# Shaping a nanobody against a dehydratase

The surface covered by the binder was a stretch of β-strands on hydroxymyristoyl-ACP dehydratase from Bacteroidaceae. It offered several lysines, some glutamates, and small or nonpolar side chains between them.

Target sequence: MLLENFYKIIHIKEREDGKQEIEIELNPGHVLYQGHFPGQPVVPGVCTLQIIKESAEQIASQPLQYVQIASSKFLSAINPLETPLLQLFIRLEKTEEHLFKLQAEGICNGKEFIKLKAVLMASKYQ

Starting nanobody: QVQLQESGGGLVQAGGSLRLSCAASGSISSIDEAGWYRQAPGKQREFVAISIAGLDLYAGSVKGRFTISRDNAKNTVYLQMNSLEPEDTAVYYCNVDIDFKEYWGQGTQVTVSA

Here is the predicted structure of the unmutated complex.
């Protein structure tokens, strides 16, 4: 919801090492950037977490939610006007019923912007 | 650099128990995730158990029989395997993640005879 018209997934490609490569195009004109921050748009860290979750939902073909974030590093800020393209590398491993281990890293303009390890759960079975 | 040393494998009759150990040494800040995977001949490596973010998670085929645990003071991860079945025969690999770097042990053979 919050991320409507914020970005789009361009490609999803499975790599030989079992990770999924996802190419993301940000919308640099999104209204959120008027407030975050005027004159210097920056992708909020919570939005990058949401993008990763929604990418994992595409990989798993079902709705997911974060159960626990084991670790995260926010390594660089993303200015969508400088480059709107992100690459994500996601490993999603089913563990127990309805639970997934998530490993993700994001690259923007050759720089890492996030590394994430988390547990996700299938949302459909409330 | 982190090195993992696995031990505790061997031959056991069905219904028996084994305890695997995986000792981590070297430059260890904190273990974000620790786990056990296994690979039977001709099969892909599969998930067995993982300790992550305060959760202990198990593959359905081992849940209730296997228990993962840690001793953080010794930087050691354990897998207690009870009620072993011939289908548990595999090379068991320890895996840890420290500061987003993944480390694997060399593997220890577990053989369960009928």
């Amino acid at each position: 919801m919050l991320l409507e018209n914020f970005y789009k997934i361009i490609h999803i490609k499975e790599r030989e090492d079992g990770k999924q490569e996802i190419e993301i195009e940000l919308n640099p004109g999104h209204v959120l950037y008027q407030g975050h921050f005027p004159g210097q748009p920056v992708v909020p860290g919570v939005c990058t977490l949401q993008i990763i979750k929604e990418s994992a939902e595409q990989i798993a073909s079902q709705p997911l939610q974060y159960v626990q974030i084991a670790s995260s590093k926010f390594l660089s800020a993303i200015n969508p006007l400088e480059t709107p393209l992100l690459q994500l590398f996601i490993r999603l491993e089913k563990t127990e019923e309805h639970l997934f281990k998530l490993q993700a890293e994001g690259i923007c303009n050759g720089k890492e912007f996030i590394k994430l390890k988390a547990v996700l759960m299938a949302s459909k079975y409330q | 650099q982190v090195q993992l040393q696995e031990s505790g494998g061997g031959l056991v009759q069905a219904g028996g128990s084994l305890r695997l150990s995986c000792a981590a040494s070297g430059s260890i800040s904190s273990i974000d995730e620790a786990g056990w995977y296994r690979q039977a001949p001709g099969k892909q490596r599969e998930f067995v158990a993982i300790s992550i973010a305060g959760l202990d998670l198990y593959a359905g085929s081992v849940k209730g029989r296997f228990t993962i645990s840690r001793d953080n003071a010794k930087n050691t991860v354990y897998l207690q395997m009870n009620s072993l079945e011939p289908e548990d025969t595999a090379v068991y690999y320890c895996n840890v993640d420290i500061d987003f770097k993944e480390y694997w042990g060399q593997g220890t053979q577990v053989t369960v005879s009928a």

Every structure and outcome here came from computation, and no affinity was measured. Numbering runs sequentially along each chain, rather than following an antibody scheme. Each step edited the working design, meaning the best nanobody so far, and was compared with it.

## Step 1: Positions 52 and 100

The edits were I to L at position 52 and F to L at position 100. In CDR2, I52 had rested on target A70, K117 and V119, while F100 in CDR3 had covered target S71, S72, K73, K115 and L116.

The result was a large predicted loss, with no reliable binding arrangement. Both replacements stayed hydrophobic, which suggested that shape mattered at one or both sites.

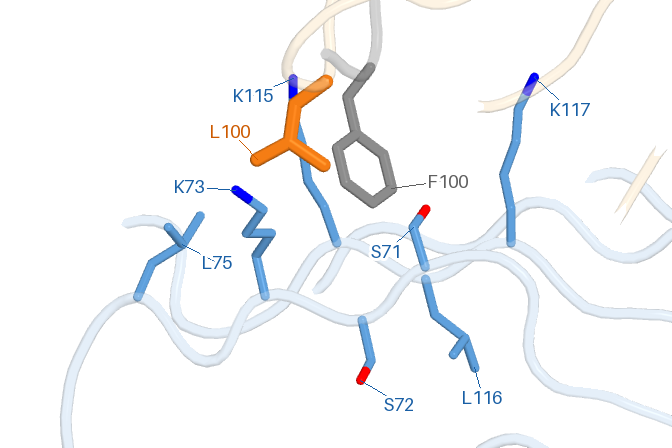
F to L at position 100 is shown near target S71, K73 and K115, with the old side chain gray, the new one orange and target residues blue. Dashes in these pictures mark polar contacts in a single prediction; only those that persist from model to model count as bonds in the text.

## Step 2: Positions 58 and 100

This step combined Y to H at position 58 with F to D at position 100. The backbone of Y58, in CDR2, had hydrogen-bonded to target E96, and F100 had lain across the strands bearing target K73 and K115.

Predicted affinity decreased sharply, and the binder could not be placed confidently. Histidine could still offer a backbone bond, making the missing ring at 100 the likelier cause.

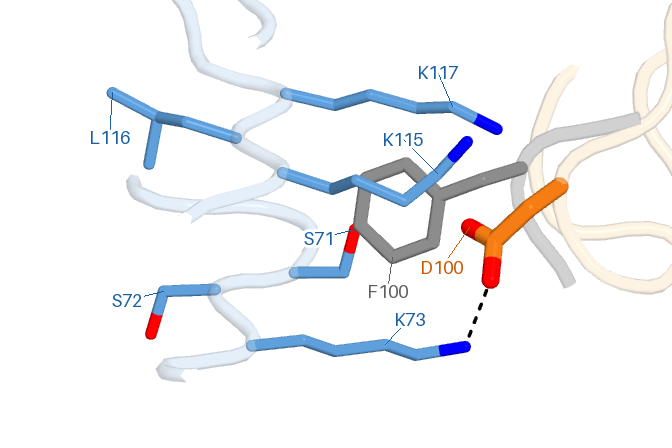
F to D at position 100 appears with target S71, K73 and K115.

## Step 3: Positions 97 and 99

CDR3 received D to S at position 97 and D to L at position 99. These aspartates had formed salt bridges with target K117 and K73, respectively.

The variant underperformed badly in silico and gave no dependable complex. Removing both negative charges probably left the lysines without partners.

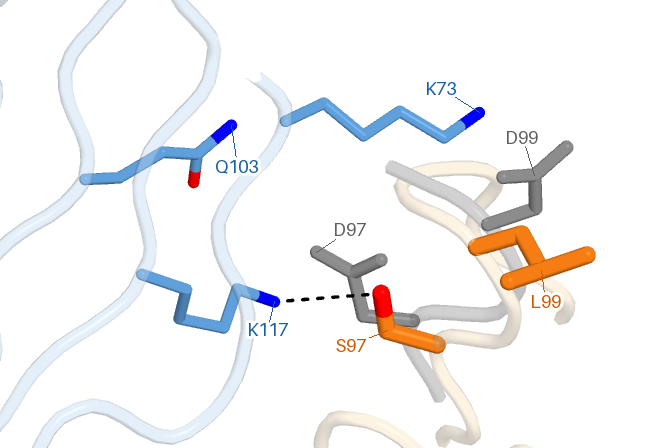
D to S at position 97 and D to L at position 99 are shown with target K73, Q103 and K117.

## Step 4: Position 57

The only edit was L to V at position 57, where the CDR2 leucine had leaned on target T95 and E96.

It was computed to be strongly unfavorable, leaving the binding geometry uncertain. Valine is shorter and branches nearer the backbone, so it may have fitted this spot poorly.

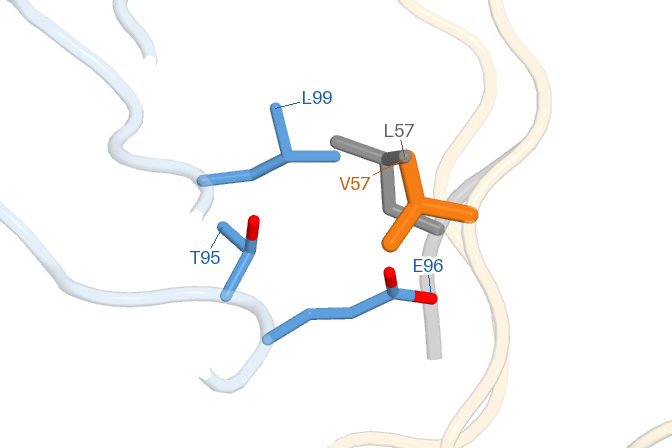
L to V at position 57 appears beside target T95, E96 and L99.

## Step 5: Position 50

Next came I to L at position 50, in CDR2. The isoleucine had lain against target K101.

This brought a predicted gain, and the variant became the working design. L50 still met K101, and binder F100 added contact with target K117. Meanwhile, binder E33 and I52 stopped packing against K117, and framework Y37 lost its hydrogen bond to target K101. Leucine may have suited the lysine's hydrocarbon stem better, though the contacts did not clearly explain the gain.

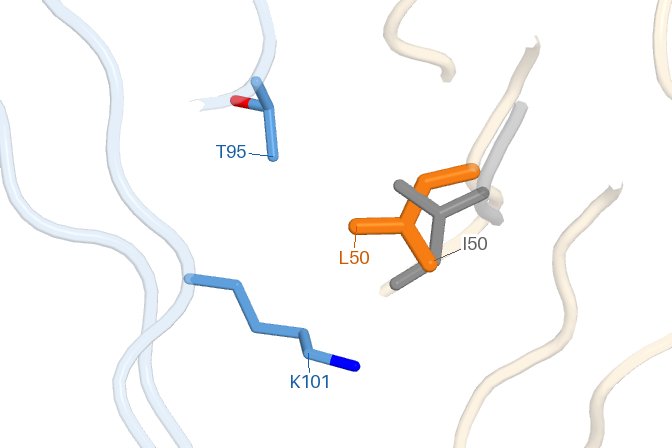
I to L at position 50 is drawn with target T95 and K101.

## Step 6: Positions 33 and 54

The edits were E to D at position 33 and G to Q at position 54. E33, in CDR1, had bridged to target K101 and K117 while resting against K101. G54, in CDR2, had lacked a consistent partner.

Predicted affinity increased greatly, and both edits were carried forward. D33 kept both salt bridges without the packing, and Q54 just grazed target Q68. A shorter acid may have held its charge more precisely, or replacing glycine may have steadied the loop. Neither edit was tested alone.

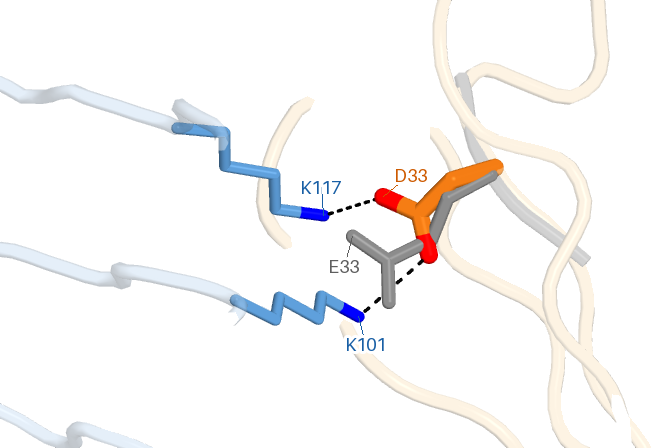
E to D at position 33 is shown with target K101 and K117.

## Step 7: Positions 50 and 55

Here L to F at position 50 accompanied L to D at position 55. These CDR2 leucines had contacted target K101 and V119, respectively.

A large predicted loss followed, with no trustworthy placement. The ring may have crowded the lysine, or the aspartate may have been a poor neighbor for nonpolar valine.

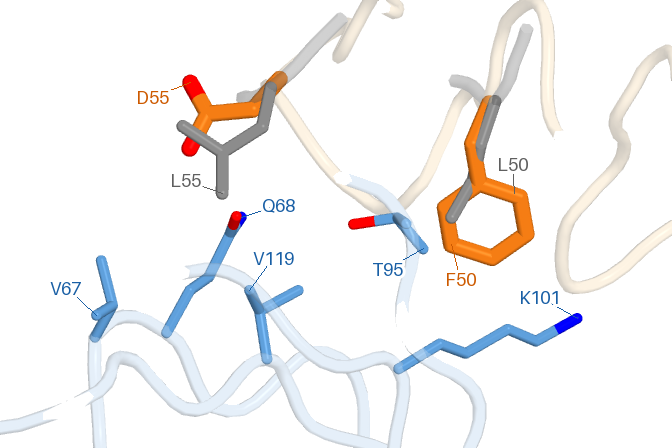
L to F at position 50 and L to D at position 55 appear with target Q68, K101 and V119.

## Step 8: Positions 50 and 99

This variant carried L to E at position 50 and D to W at position 99. L50 had touched target K101, and D99 had paired with target K73.

The combination was computed to be highly unfavorable, and its position on the target was unresolved. Any attraction between glutamate and K101 apparently failed to offset giving up the leucine and the acid facing K73.

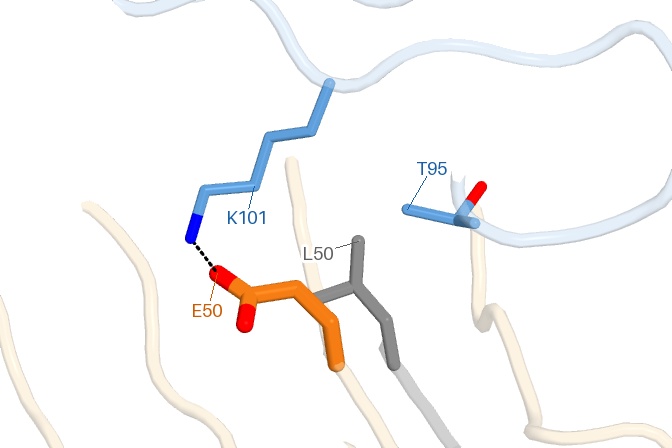
L to E at position 50 is shown near target T95 and K101.

## Step 9: Position 52

The edit was I to V at position 52. In the working design, I52 touched target A70, K101 and V119.

Predicted affinity fell steeply. V52 retained only V119, and binder D33 lost its salt bridge to target K101. Removing one carbon seemed to loosen both the local packing and the nearby charge pairing.

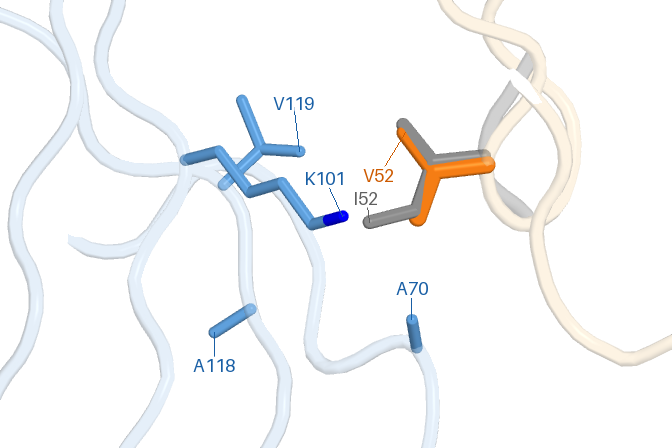
I to V at position 52 appears with target A70, K101 and V119.

## Step 10: Positions 50 and 55

The edits were L to N at position 50 and L to T at position 55, replacing the leucines against target K101 and V119.

This variant underperformed in silico. N50 only brushed K101, and T55 traded V119 for a hydrogen bond to target Q68. Binder D32 and the Q54 backbone gained hydrogen bonds to target S71 and Q68, respectively, while binder L57 lost contact with target E96. The new polar bonds apparently did not repay the lost packing.

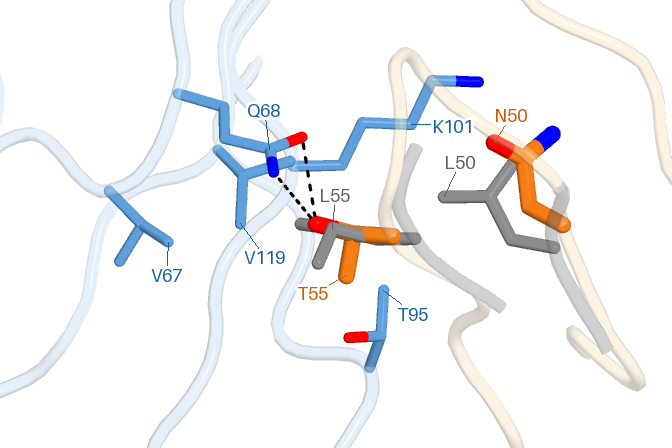
L to N at position 50 and L to T at position 55 are drawn with target Q68, K101 and V119.

## Step 11: Positions 53 and 57

CDR2 received A to L at position 53 and L to N at position 57. A53 had sat against target Q68 and A70, and L57 against target T95 and E96.

The predicted loss was large, and no convincing complex emerged. Leucine may have overfilled the alanine's space, or asparagine may have weakened the packing at 57.

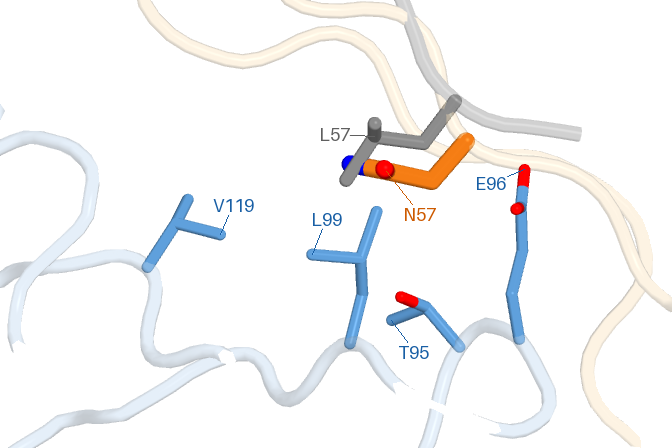
L to N at position 57 is shown with target T95, E96 and L99.

## Step 12: Positions 50 and 58

This step paired L to I at position 50 with Y to P at position 58. L50 had met target K101, and the Y58 backbone had bonded to target E96.

Predicted affinity decreased markedly, with no secure docking. Isoleucine had supported a complex in the starting design, so suspicion fell mainly on proline, which restricts the backbone and has no amide hydrogen to donate.

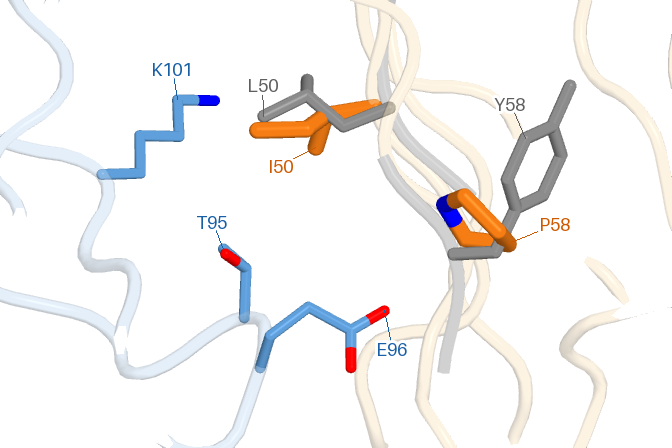
L to I at position 50 and Y to P at position 58 appear with target T95, E96 and K101.

## Step 13: Positions 97 and 100

The edits were D to Y at position 97 and F to R at position 100. D97 had paired with target K117, and F100 had covered target S71, K73, K115, L116 and K117.

Together they were computed to be very unfavorable, and the binder's placement was doubtful. Removing an acid and adding a positive charge probably both worked against these lysines.

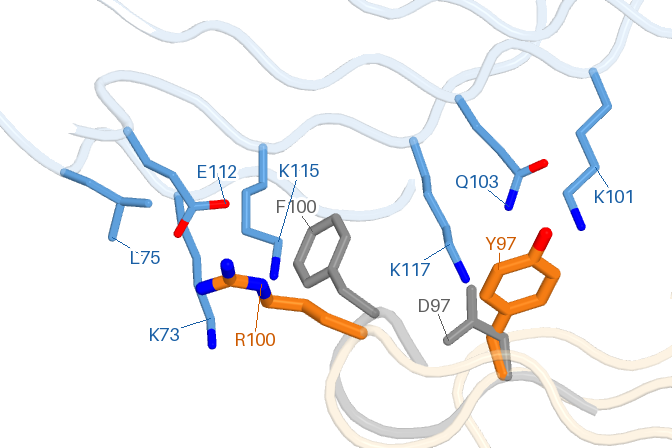
D to Y at position 97 and F to R at position 100 are shown near target K73, K115 and K117, with the variant laid onto the earlier design's pose.

## Step 14: Positions 57 and 99

Here L to N at position 57 came with D to Q at position 99. The leucine had rested on target T95 and E96, and the aspartate had bridged to target K73.

The variant underperformed by a wide margin in silico. N57 merely skimmed target L99, and binder Q99 found no lasting partner. Lost packing and lost charge pairing could each have contributed.

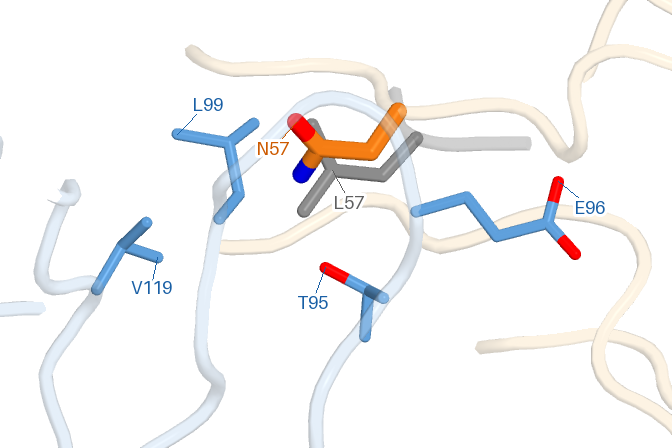
L to N at position 57 is drawn beside target T95, E96 and L99.

## Step 15: Position 100

The sole edit was F to T at position 100, replacing the ring that spanned target S71, K73 and K115 through K117.

It produced a large predicted loss. T100 reached only K115, and binder D99 lost its salt bridge to target K73. The ring probably both covered a broad patch and helped position the neighboring acid.

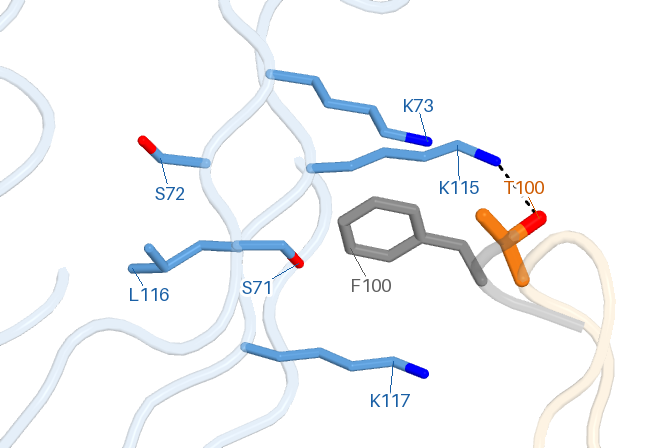
F to T at position 100 appears with target S71, K73 and K115.

## Step 16: Positions 55 and 100

The edits were L to W at position 55 and F to Y at position 100. L55 had touched target V119, and F100 the patch around target K73 and K115.

Predicted affinity dropped substantially. W55 left V119 for target V67, Q68 and L99. Y100 hydrogen-bonded to target S71 and still rested on S71, K73 and K115, but lost L116 and K117. Binder Y37 also stopped packing against target E93. Either larger side chain may have displaced the binder.

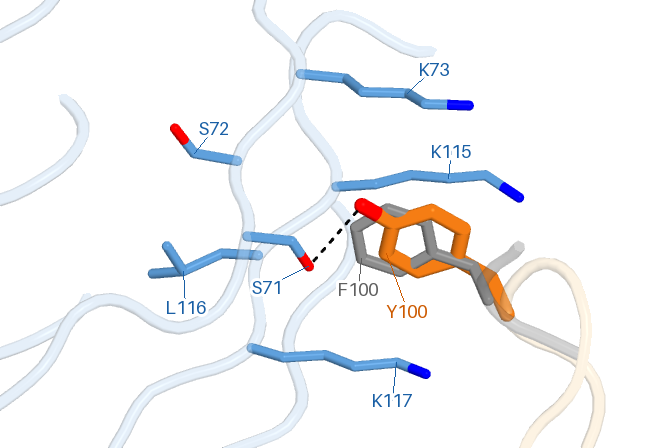
F to Y at position 100 is shown with target S71, K73 and K115.

## Step 17: Position 57

The edit was L to R at position 57, next to target T95 and E96.

It was computed to be strongly unfavorable, with no credible binding mode. Although arginine could in principle pair with E96, its long, charged side chain probably could not reproduce leucine's fit.

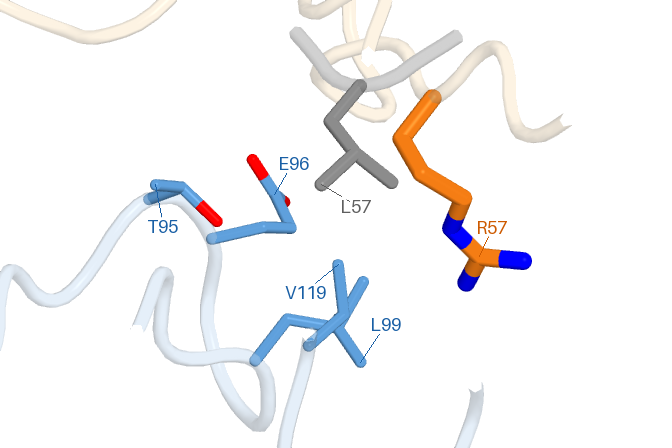
L to R at position 57 appears near target T95, E96 and L99.

## Step 18: Positions 32 and 56

This step combined D to N at position 32 with D to S at position 56. D32, in CDR1, had made no persistent contact, and D56, in CDR2, had only grazed target E96.

The variant outperformed the working design in silico and replaced it. N32 lightly touched target S71, S56 still grazed E96, and binder I52 lost contact with target K101. Removing a negative charge near E96 may have eased repulsion, but the contacts explained little and neither edit was isolated.

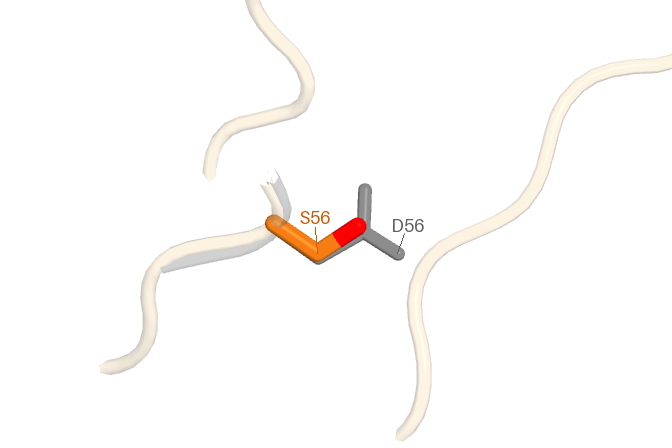
D to S at position 56 is shown, with no target residue close enough to be drawn.

## Step 19: Position 57

The edit was L to S at position 57. The leucine now contacted target T95, E96 and L99.

The outcome was a predicted loss. S57 hydrogen-bonded to T95 and still touched E96, but missed L99. The binder's Q54 backbone gained a bond to target Q68, while framework K63 stopped packing against E96. The new bonds may have partly compensated for losing leucine's fit, which could explain why serine cost less than valine or arginine.

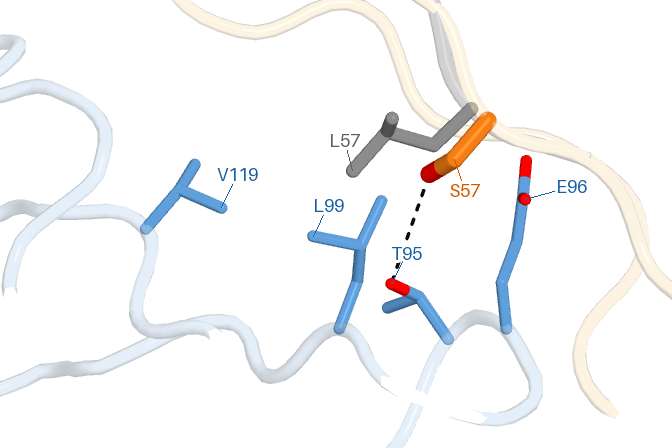
L to S at position 57 is drawn with target T95, E96 and L99.

## What this target wants from a binder

The best design came from step 18. It carried D to N at position 32, E to D at position 33, I to L at position 50, G to Q at position 54 and D to S at position 56. Its interface was confidently modelled, with a large predicted gain over the start.

Final nanobody: QVQLQESGGGLVQAGGSLRLSCAASGSISSINDAGWYRQAPGKQREFVALSIAQLSLYAGSVKGRFTISRDNAKNTVYLQMNSLEPEDTAVYYCNVDIDFKEYWGQGTQVTVSA

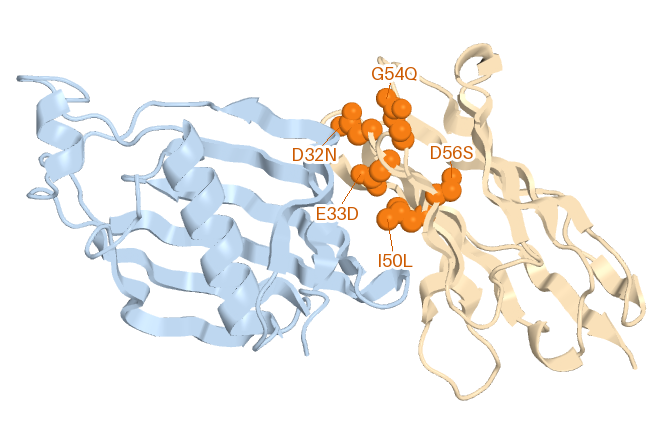
The final complex is shown with the target pale blue, the binder pale orange and side chains that differ from the start as orange spheres.

The predictions favored acids facing the target's lysines: binder D33 against K101 and K117, D97 against K117, and D99 against K73, although these positions were only edited alongside others. They also favored closely fitted hydrophobic side chains, with single edits supporting L50 against target K101, I52 on target A70 and V119, L57 on target T95, E96 and L99, and F100 across the patch around target K73 and K115.

Binder A53 and L55 added packing. The Y58 backbone and framework K63 held target E96, while framework Y37 and F47 met target E93 and T95, respectively.

The predictions argued against neutralizing the bridging acids, shrinking the side chains at 52, 57 or 100, and trading nonpolar packing for hydrogen bonds. Paired edits also cast doubt on extra bulk at 50, 53 or 55, and on proline at 58.